Shaping a minibinder against Streptomyces LmbU

A tryptophan stood out from a helix of our target, LmbU from Streptomyces, in a site made of aromatic rings, small nonpolar side chains and a few charges.

The target sequence: MVDSSSWCLGDWLVYGQEEFSDRYLRAIEACGLDYQTLRNYAWVARKFELSRRRETLSFQHHAEVSSLPPCEQDKWLDLADEFNWSRNELRRNIRSHRQRDGKSEPPEDCLPKLSAPAERVQRWRKAAELSGDKFEQWVLRALDEAALASLPG

The starting 90-residue minibinder: NEEDEGLSPEEKKEKAKKLKKLSKRLIKFIVKEYKKNKKRRPGLSKKRLKKKLKLAKQGQKVVLVLFREYGEDEDKLFSFFKKMVKSVFS

Predicted starting complex, target first:
């Protein structure tokens, strides 16, 4: 059962550690709160800005993907939401995918999530279709070309 | 109570007065944000509102400990507390 208290308590630990350092940790303990539990909440909260948190999924779903790069986090959470996976089903699917691909443990860096006017994105998607590429591949090639043109040598 | 060691009776009285004043200031802010949240989201259930108030009161406890035990600045604490309460009622 999703409890918004976990998100709030995690955010509070993040805010308080920035402002008060060790004194905040001691104050939490003096109030009878379980610091170790709050540290776990803070770890997850640090990984997920508010706009990326899925209200339809539990805190534990987000915890399952928290070690992954942001784009992979988003992809897995979208799948869990679409197929109504439990936290355990999400975990199992991530493990199965990892074994099937046989890829190295450290992933590549992910691009940040970008927003642009819909007409611009539609134009880019159409260009990718005309080139015979999947959209993501077309974007990566366009970025590579722009970087080549901009970098010296 | 690390900061209370070595305080005179007069200094303890003054600190208690400031603590009481700060506590009232924090409660006033909770009530203000609670009322704003009710106007903004009139369909919120009583159960969810009770949970938000409980969290806000926990935030108040932490802030009061920071003031009482570690002598943190009142205005800094209030600024931090506003951030905590606004996240509860966002």
């Amino acid at each position: 059962m999703v409890d918004s208290s976990s998100w709030c308590l995690g955010d509070w630990l993040v805010y308080g550690q920035e402002e008060f350092s060790d004194r905040y940790l001691r104050a939490i303990e003096a109030c009878g709160l379980d610091y170790q539990t709050l540290r776990n909440y803070a770890w997850v909260a640090r990984k997920f800005e508010l706009s990326r948190r899925r209200e339809t999924l539990s805190f534990q779903h987000h915890a399952e993907v928290s070690s992954l790069p942001p784009c992979e986090q988003d992809k897995w959470l979208d799948l869990a939401d679409e197929f109504n996976w439990s936290r355990n089903e999400l975990r199992r699917n991530i493990r199965s995918h990892r074994q099937r691909d046989g890829k190295s443990e450290p992933p590549e860096d992910c691009l940040p999530k970008l927003s642009a006017p819909a007409e611009r994105v539609q134009r880019w998607r159409k260009a990718a279709e005309l080139s015979g590429d999947k959209f993501e591949q077309w974007v990566l090639r366009a970025l590579d070309e722009a970087a080549l043109a901009s970098l010296p040598g | 109570n690390e900061e209370d060691e070595g305080l005179s009776p007069e200094e303890k009285k003054e600190k208690a007065k400031k603590l009481k004043k700060l506590s009232k200031r924090l409660i006033k802010f909770i009530v203000k944000e609670y009322k704003k949240n009710k106007k903004r989201r009139p369909g919120l259930s009583k159960k969810r509102l009770k949970k938000k108030l409980k969290l806000a009161k926990q935030g108040q406890k932490v802030v009061l400990v920071l003031f009482r035990e570690y002598g943190e600045d009142e205005d800094k604490l209030f600024s931090f507390f506003k951030k905590m309460v606004k996240s509860v009622f966002s």

Binding was never measured, so all the structures and outcomes here were computed predictions.

At the outset, the binder's second helix laid Leu55, Val62, Val65 and Leu66 along the target, while its third brought Phe80 and Met84 against the aromatic rings. Each new design was made from the best so far, which I'll call the template.

In the L66D/M84L variant, predicted recognition of the target was far poorer than in the starting template. Binder Leu66 had rested against target Phe20, Arg23, Tyr24 and Ala27, and Met84 against target Trp12. No reliable pose emerged. Burying a carboxylate at 66 was the likelier problem, though the replacements were not tested separately.

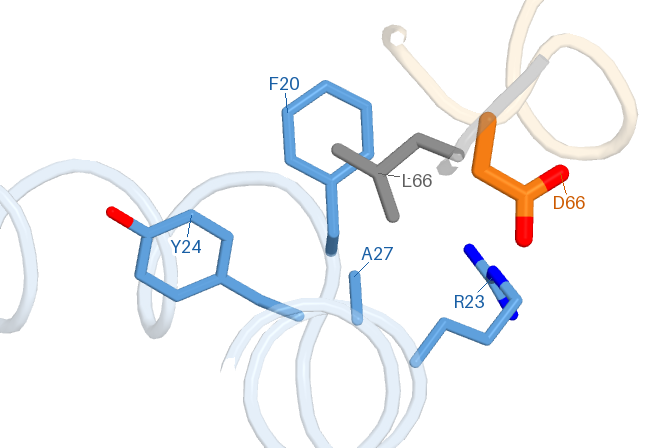
L66D laid onto the earlier pose, with the old side chain gray, the new one orange, and target Phe20, Arg23, Tyr24 and Ala27 blue. In every panel, a dashed line is a polar contact in that particular model; some don't hold up in repeat predictions, and the text doesn't count them.

For V62I/E72T/K76T/L77F, predicted binding was lower. Binder Val62 had touched target Tyr24 and Cys31, while binder Glu72, Lys76 and Leu77 had gathered around target Phe20. Threonine could not preserve the salt bridge from Glu72 to target Arg23, which may have mattered, but the new arrangement was uncertain.

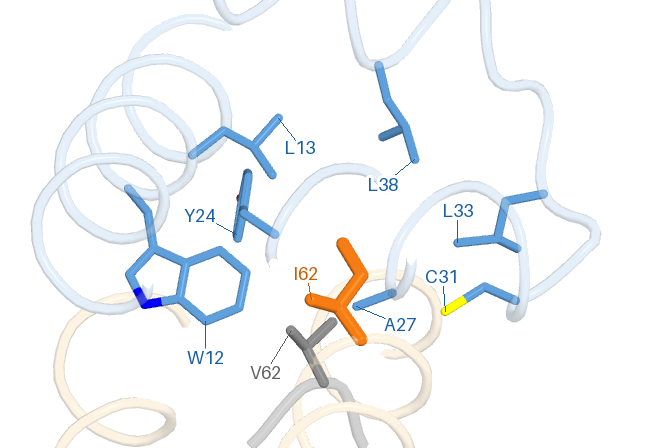
V62I near target Trp12, Tyr24, Ala27 and Cys31.

Against the target, V65F/L66T/Y70W/E72Q was predicted to perform far worse than the template. The original side chains had covered the target from Phe20 to Cys31, and the variant could not be placed with confidence. Larger rings, a smaller polar residue at 66 and the missing charge at 72 could each have contributed.

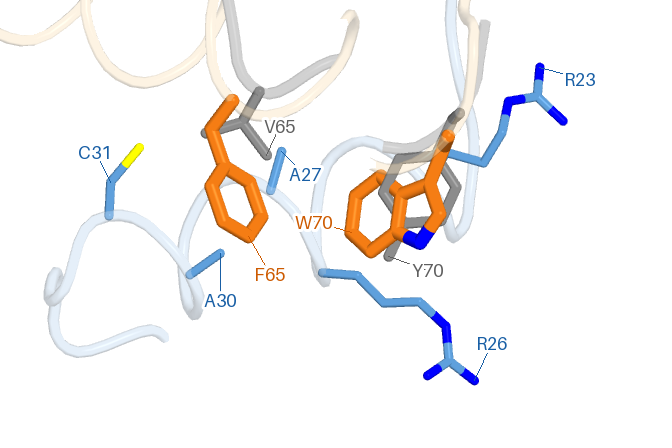
Y70W and V65F laid onto the earlier pose, beside target Arg23, Arg26, Ala27, Ala30 and Cys31.

K61R/K76R/F80R/K83D rendered the binder less potent in the prediction. Binder Phe80 had nestled among target Tyr15, Gly16, Phe20 and Tyr24, while the lysines at 61, 76 and 83 lay near target Cys31, Glu19 and Tyr15, respectively. The pose became unclear, but I suspect arginine at 80 suited that aromatic hollow poorly.

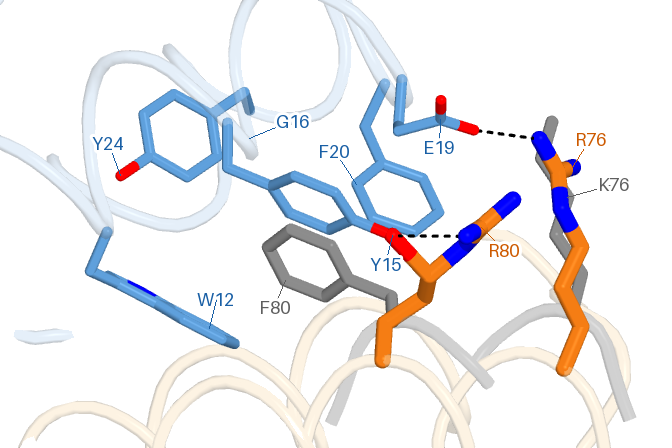
F80R and K76R near target Tyr15, Gly16, Glu19, Phe20 and Tyr24.

Under E72D/S87R, modelled binding was better. In the binder's loop, the shorter Asp72 kept the salt bridge to target Arg23. On the third helix, Ser87 had hydrogen-bonded to target Trp12; Arg87 instead lay against target Cys8 and formed a salt bridge with Asp11. That pairing plausibly outweighed repulsion from nearby target Arg53. This design became the template.

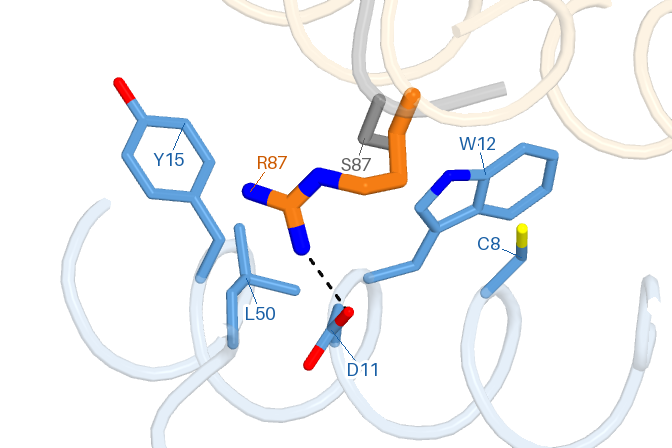
S87R near target Cys8, Asp11 and Trp12.

In the K76W/V88L variant, predicted recognition was about equal to the template's. Binder Trp76, like the lysine, hydrogen-bonded to target Glu19 and touched Phe20, while position 88 moved from target Trp12 to Cys8. Binder Val62 gained target Ile28, and Arg87 lost its packing against target Asp11. The trades apparently balanced, and neither replacement was kept.

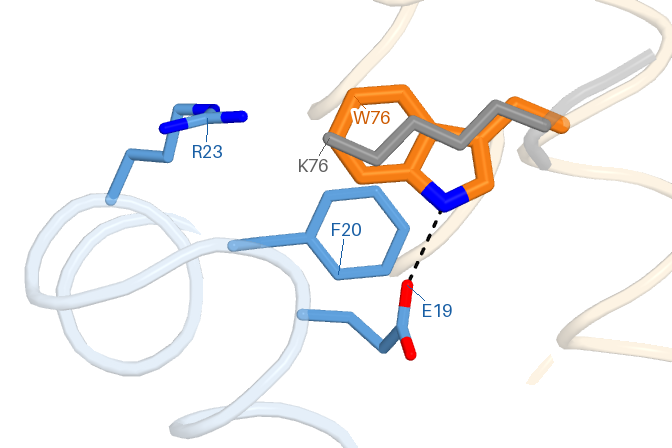
K76W beside target Glu19, Phe20 and Arg23.

For V62W/M84E, computed binding was far lower, with no dependable pose. Tryptophan may have overfilled the valine's space by target Tyr24 and Cys31, while glutamate put a charge where methionine had covered target Trp12.

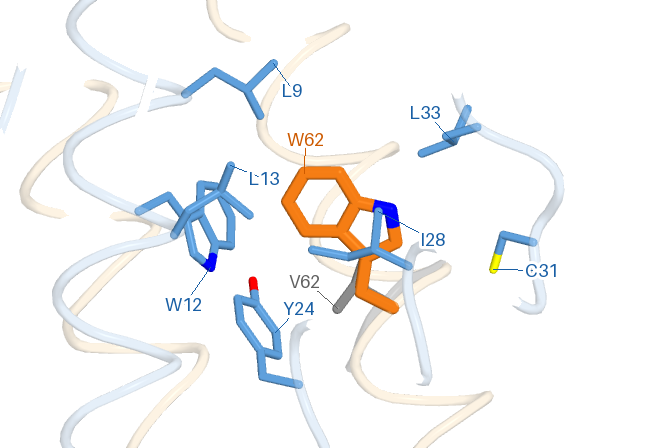
V62W among target Trp12, Tyr24, Ile28 and Cys31.

The K46E/V65Y variant was predicted to perform better than the template, and both replacements were carried forward. Binder Val65 had met target Ala27 and Cys31; Tyr65 covered target Ala27 and Ala30, whose small side chains probably left room for a ring. Position 46, on the second helix, made no lasting contact either way, but binder Arg41 gained a salt bridge to target Glu55, so the credit remained unassigned.

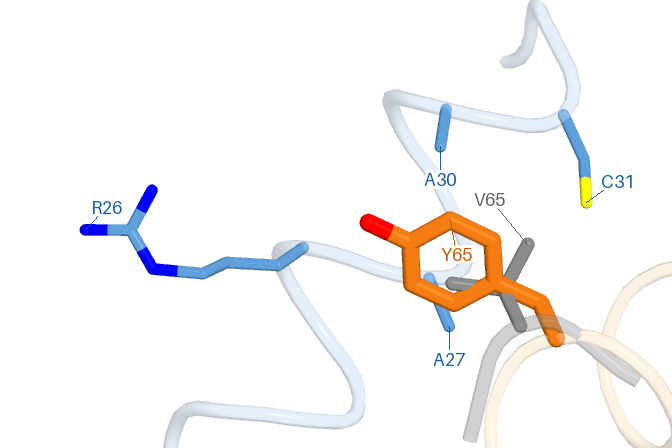
V65Y beside target Arg26, Ala27, Ala30 and Cys31.

G59N/Y70A left the binder with weaker predicted binding. Binder Asn59 leaned on target Trp12, which glycine had only grazed, and Ala70 still touched target Arg23. Contacts were gained and lost elsewhere, with the Arg41 salt bridge among the losses, but they offered no clear explanation.

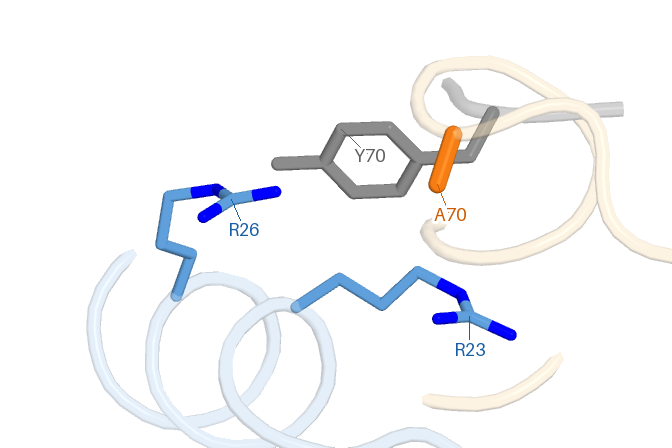
Y70A beside target Arg23 and Arg26.

Under L55Q/D72E, predicted binding was worse. Binder Leu55 had fitted against target Ser5, Cys8, Leu9 and Trp12, whereas glutamine merely brushed that patch. Binder Met84 also lost its backbone hydrogen bond to Trp12. Since Glu72 kept the aspartate's contacts, lost nonpolar packing seemed the likelier cause.

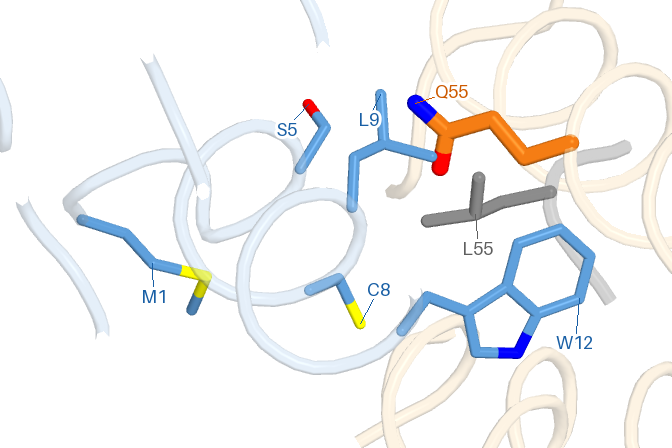
L55Q near target Ser5, Cys8, Leu9 and Trp12.

In the Y70F/R87S variant, modelled recognition was poorer than in the template. Binder Phe70 kept target Arg23 and added Arg26. Ser87 recovered its hydrogen bond to target Trp12 but gave up the salt bridge to Asp11, suggesting that the charged pairing was worth more.

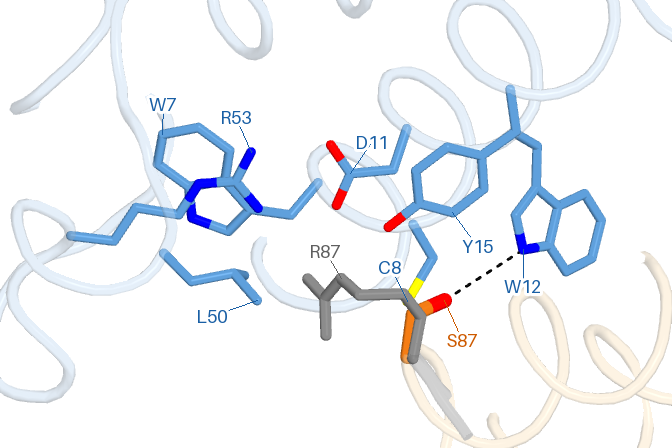
R87S near target Cys8, Asp11, Trp12, Leu50 and Arg53.

For L77F/R87K, predicted binding was far lower, and no trustworthy pose remained. Lysine kept the positive charge but may have lacked arginine's reach toward target Asp11. Equally, a ring in place of binder Leu77 may have crowded target Phe20.

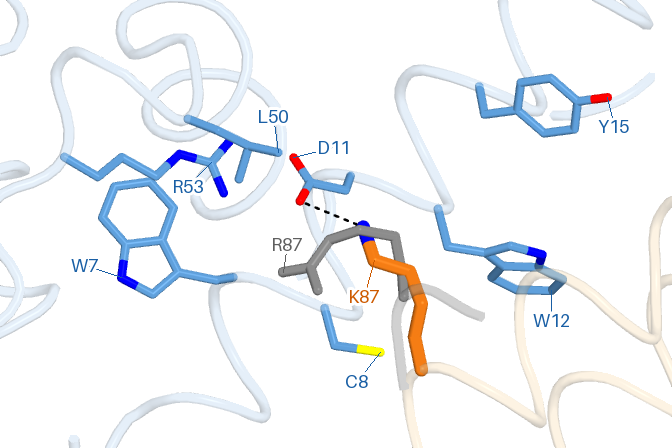
R87K near target Cys8, Asp11, Leu50 and Arg53.

Against the target, Q58K/G59F/E69V/M84F was predicted to outperform the template, and took its place. Binder Phe59 filled space beside target Cys8 and Trp12, and Phe84 extended the methionine's contact with Trp12 to target Asp11 and Tyr15. Binder Lys58 settled against target Leu33, Val69 made no lasting contact, and binder Leu55 lost Trp12. Flanking the tryptophan with rings probably helped, although no replacement was isolated.

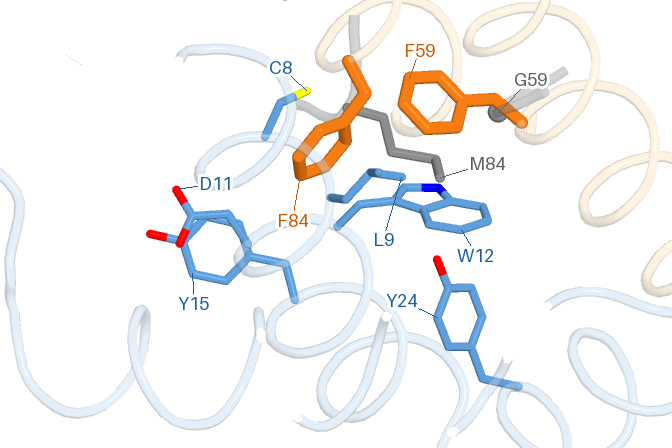
M84F and G59F around target Cys8, Asp11, Trp12 and Tyr15.

L55F/L66W rendered the binder far less potent in the model, leaving its placement uncertain. Binder Leu55 had touched target Leu9, and Leu66 had sat between target Phe20, Arg23, Tyr24 and Ala27. Both replacements were hydrophobic, so size or shape was the more plausible trouble.

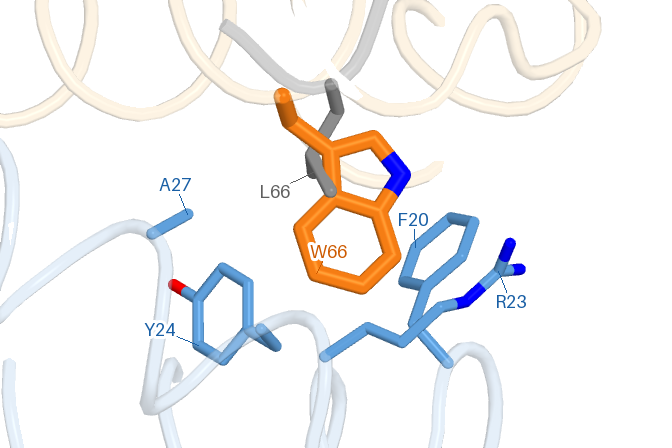
L66W among target Phe20, Arg23, Tyr24 and Ala27.

Under L55N/Y65K/D72Y/R87Q, expected binding was far worse, without a credible pose. The design removed the charges paired with target Arg23 and Asp11 and put polar groups where the binder had covered target Leu9, Ala27 and Ala30. Any of these could have contributed.

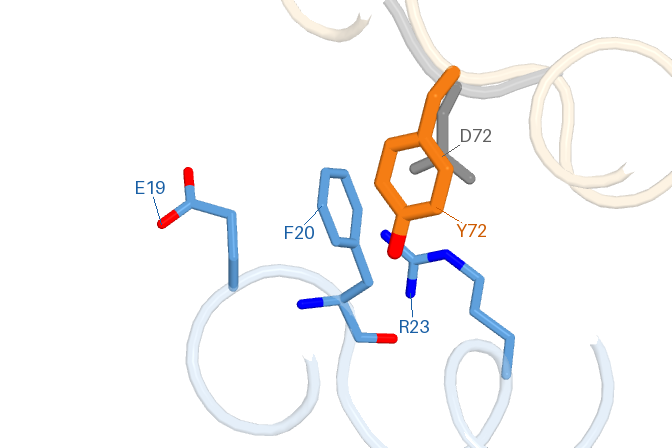
D72Y laid onto the earlier pose, beside target Glu19, Phe20 and Arg23.

The best design overall carried K46E/Q58K/G59F/V65Y/E69V/E72D/M84F/S87R. It was predicted to bind far better than the start, with a confidently modelled interface.

Its sequence: NEEDEGLSPEEKKEKAKKLKKLSKRLIKFIVKEYKKNKKRRPGLSEKRLKKKLKLAKKFQKVVLYLFRVYGDDEDKLFSFFKKFVKRVFS

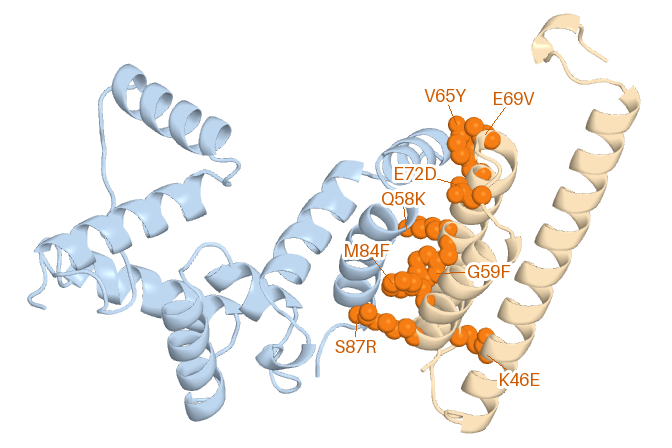
The final complex, with the target pale blue, the binder pale orange and side chains differing from the start as orange spheres.

So what did this target want? The predictions favored phenylalanines at binder positions 59 and 84 around target Trp12, Phe80 in the aromatic hollow, and Tyr65 over target Ala27 and Ala30. They favored keeping moderate aliphatic side chains at binder Leu55, Val62, Leu66 and Leu77, with Asp72 facing target Arg23 and Arg87 facing target Asp11. They disfavored designs with charge at 66, 80 or 84, polar residues at 55, extra bulk at 62, 66 or 77, or either of those salt bridges removed. Because replacements always came in groups, each preference remained an inference.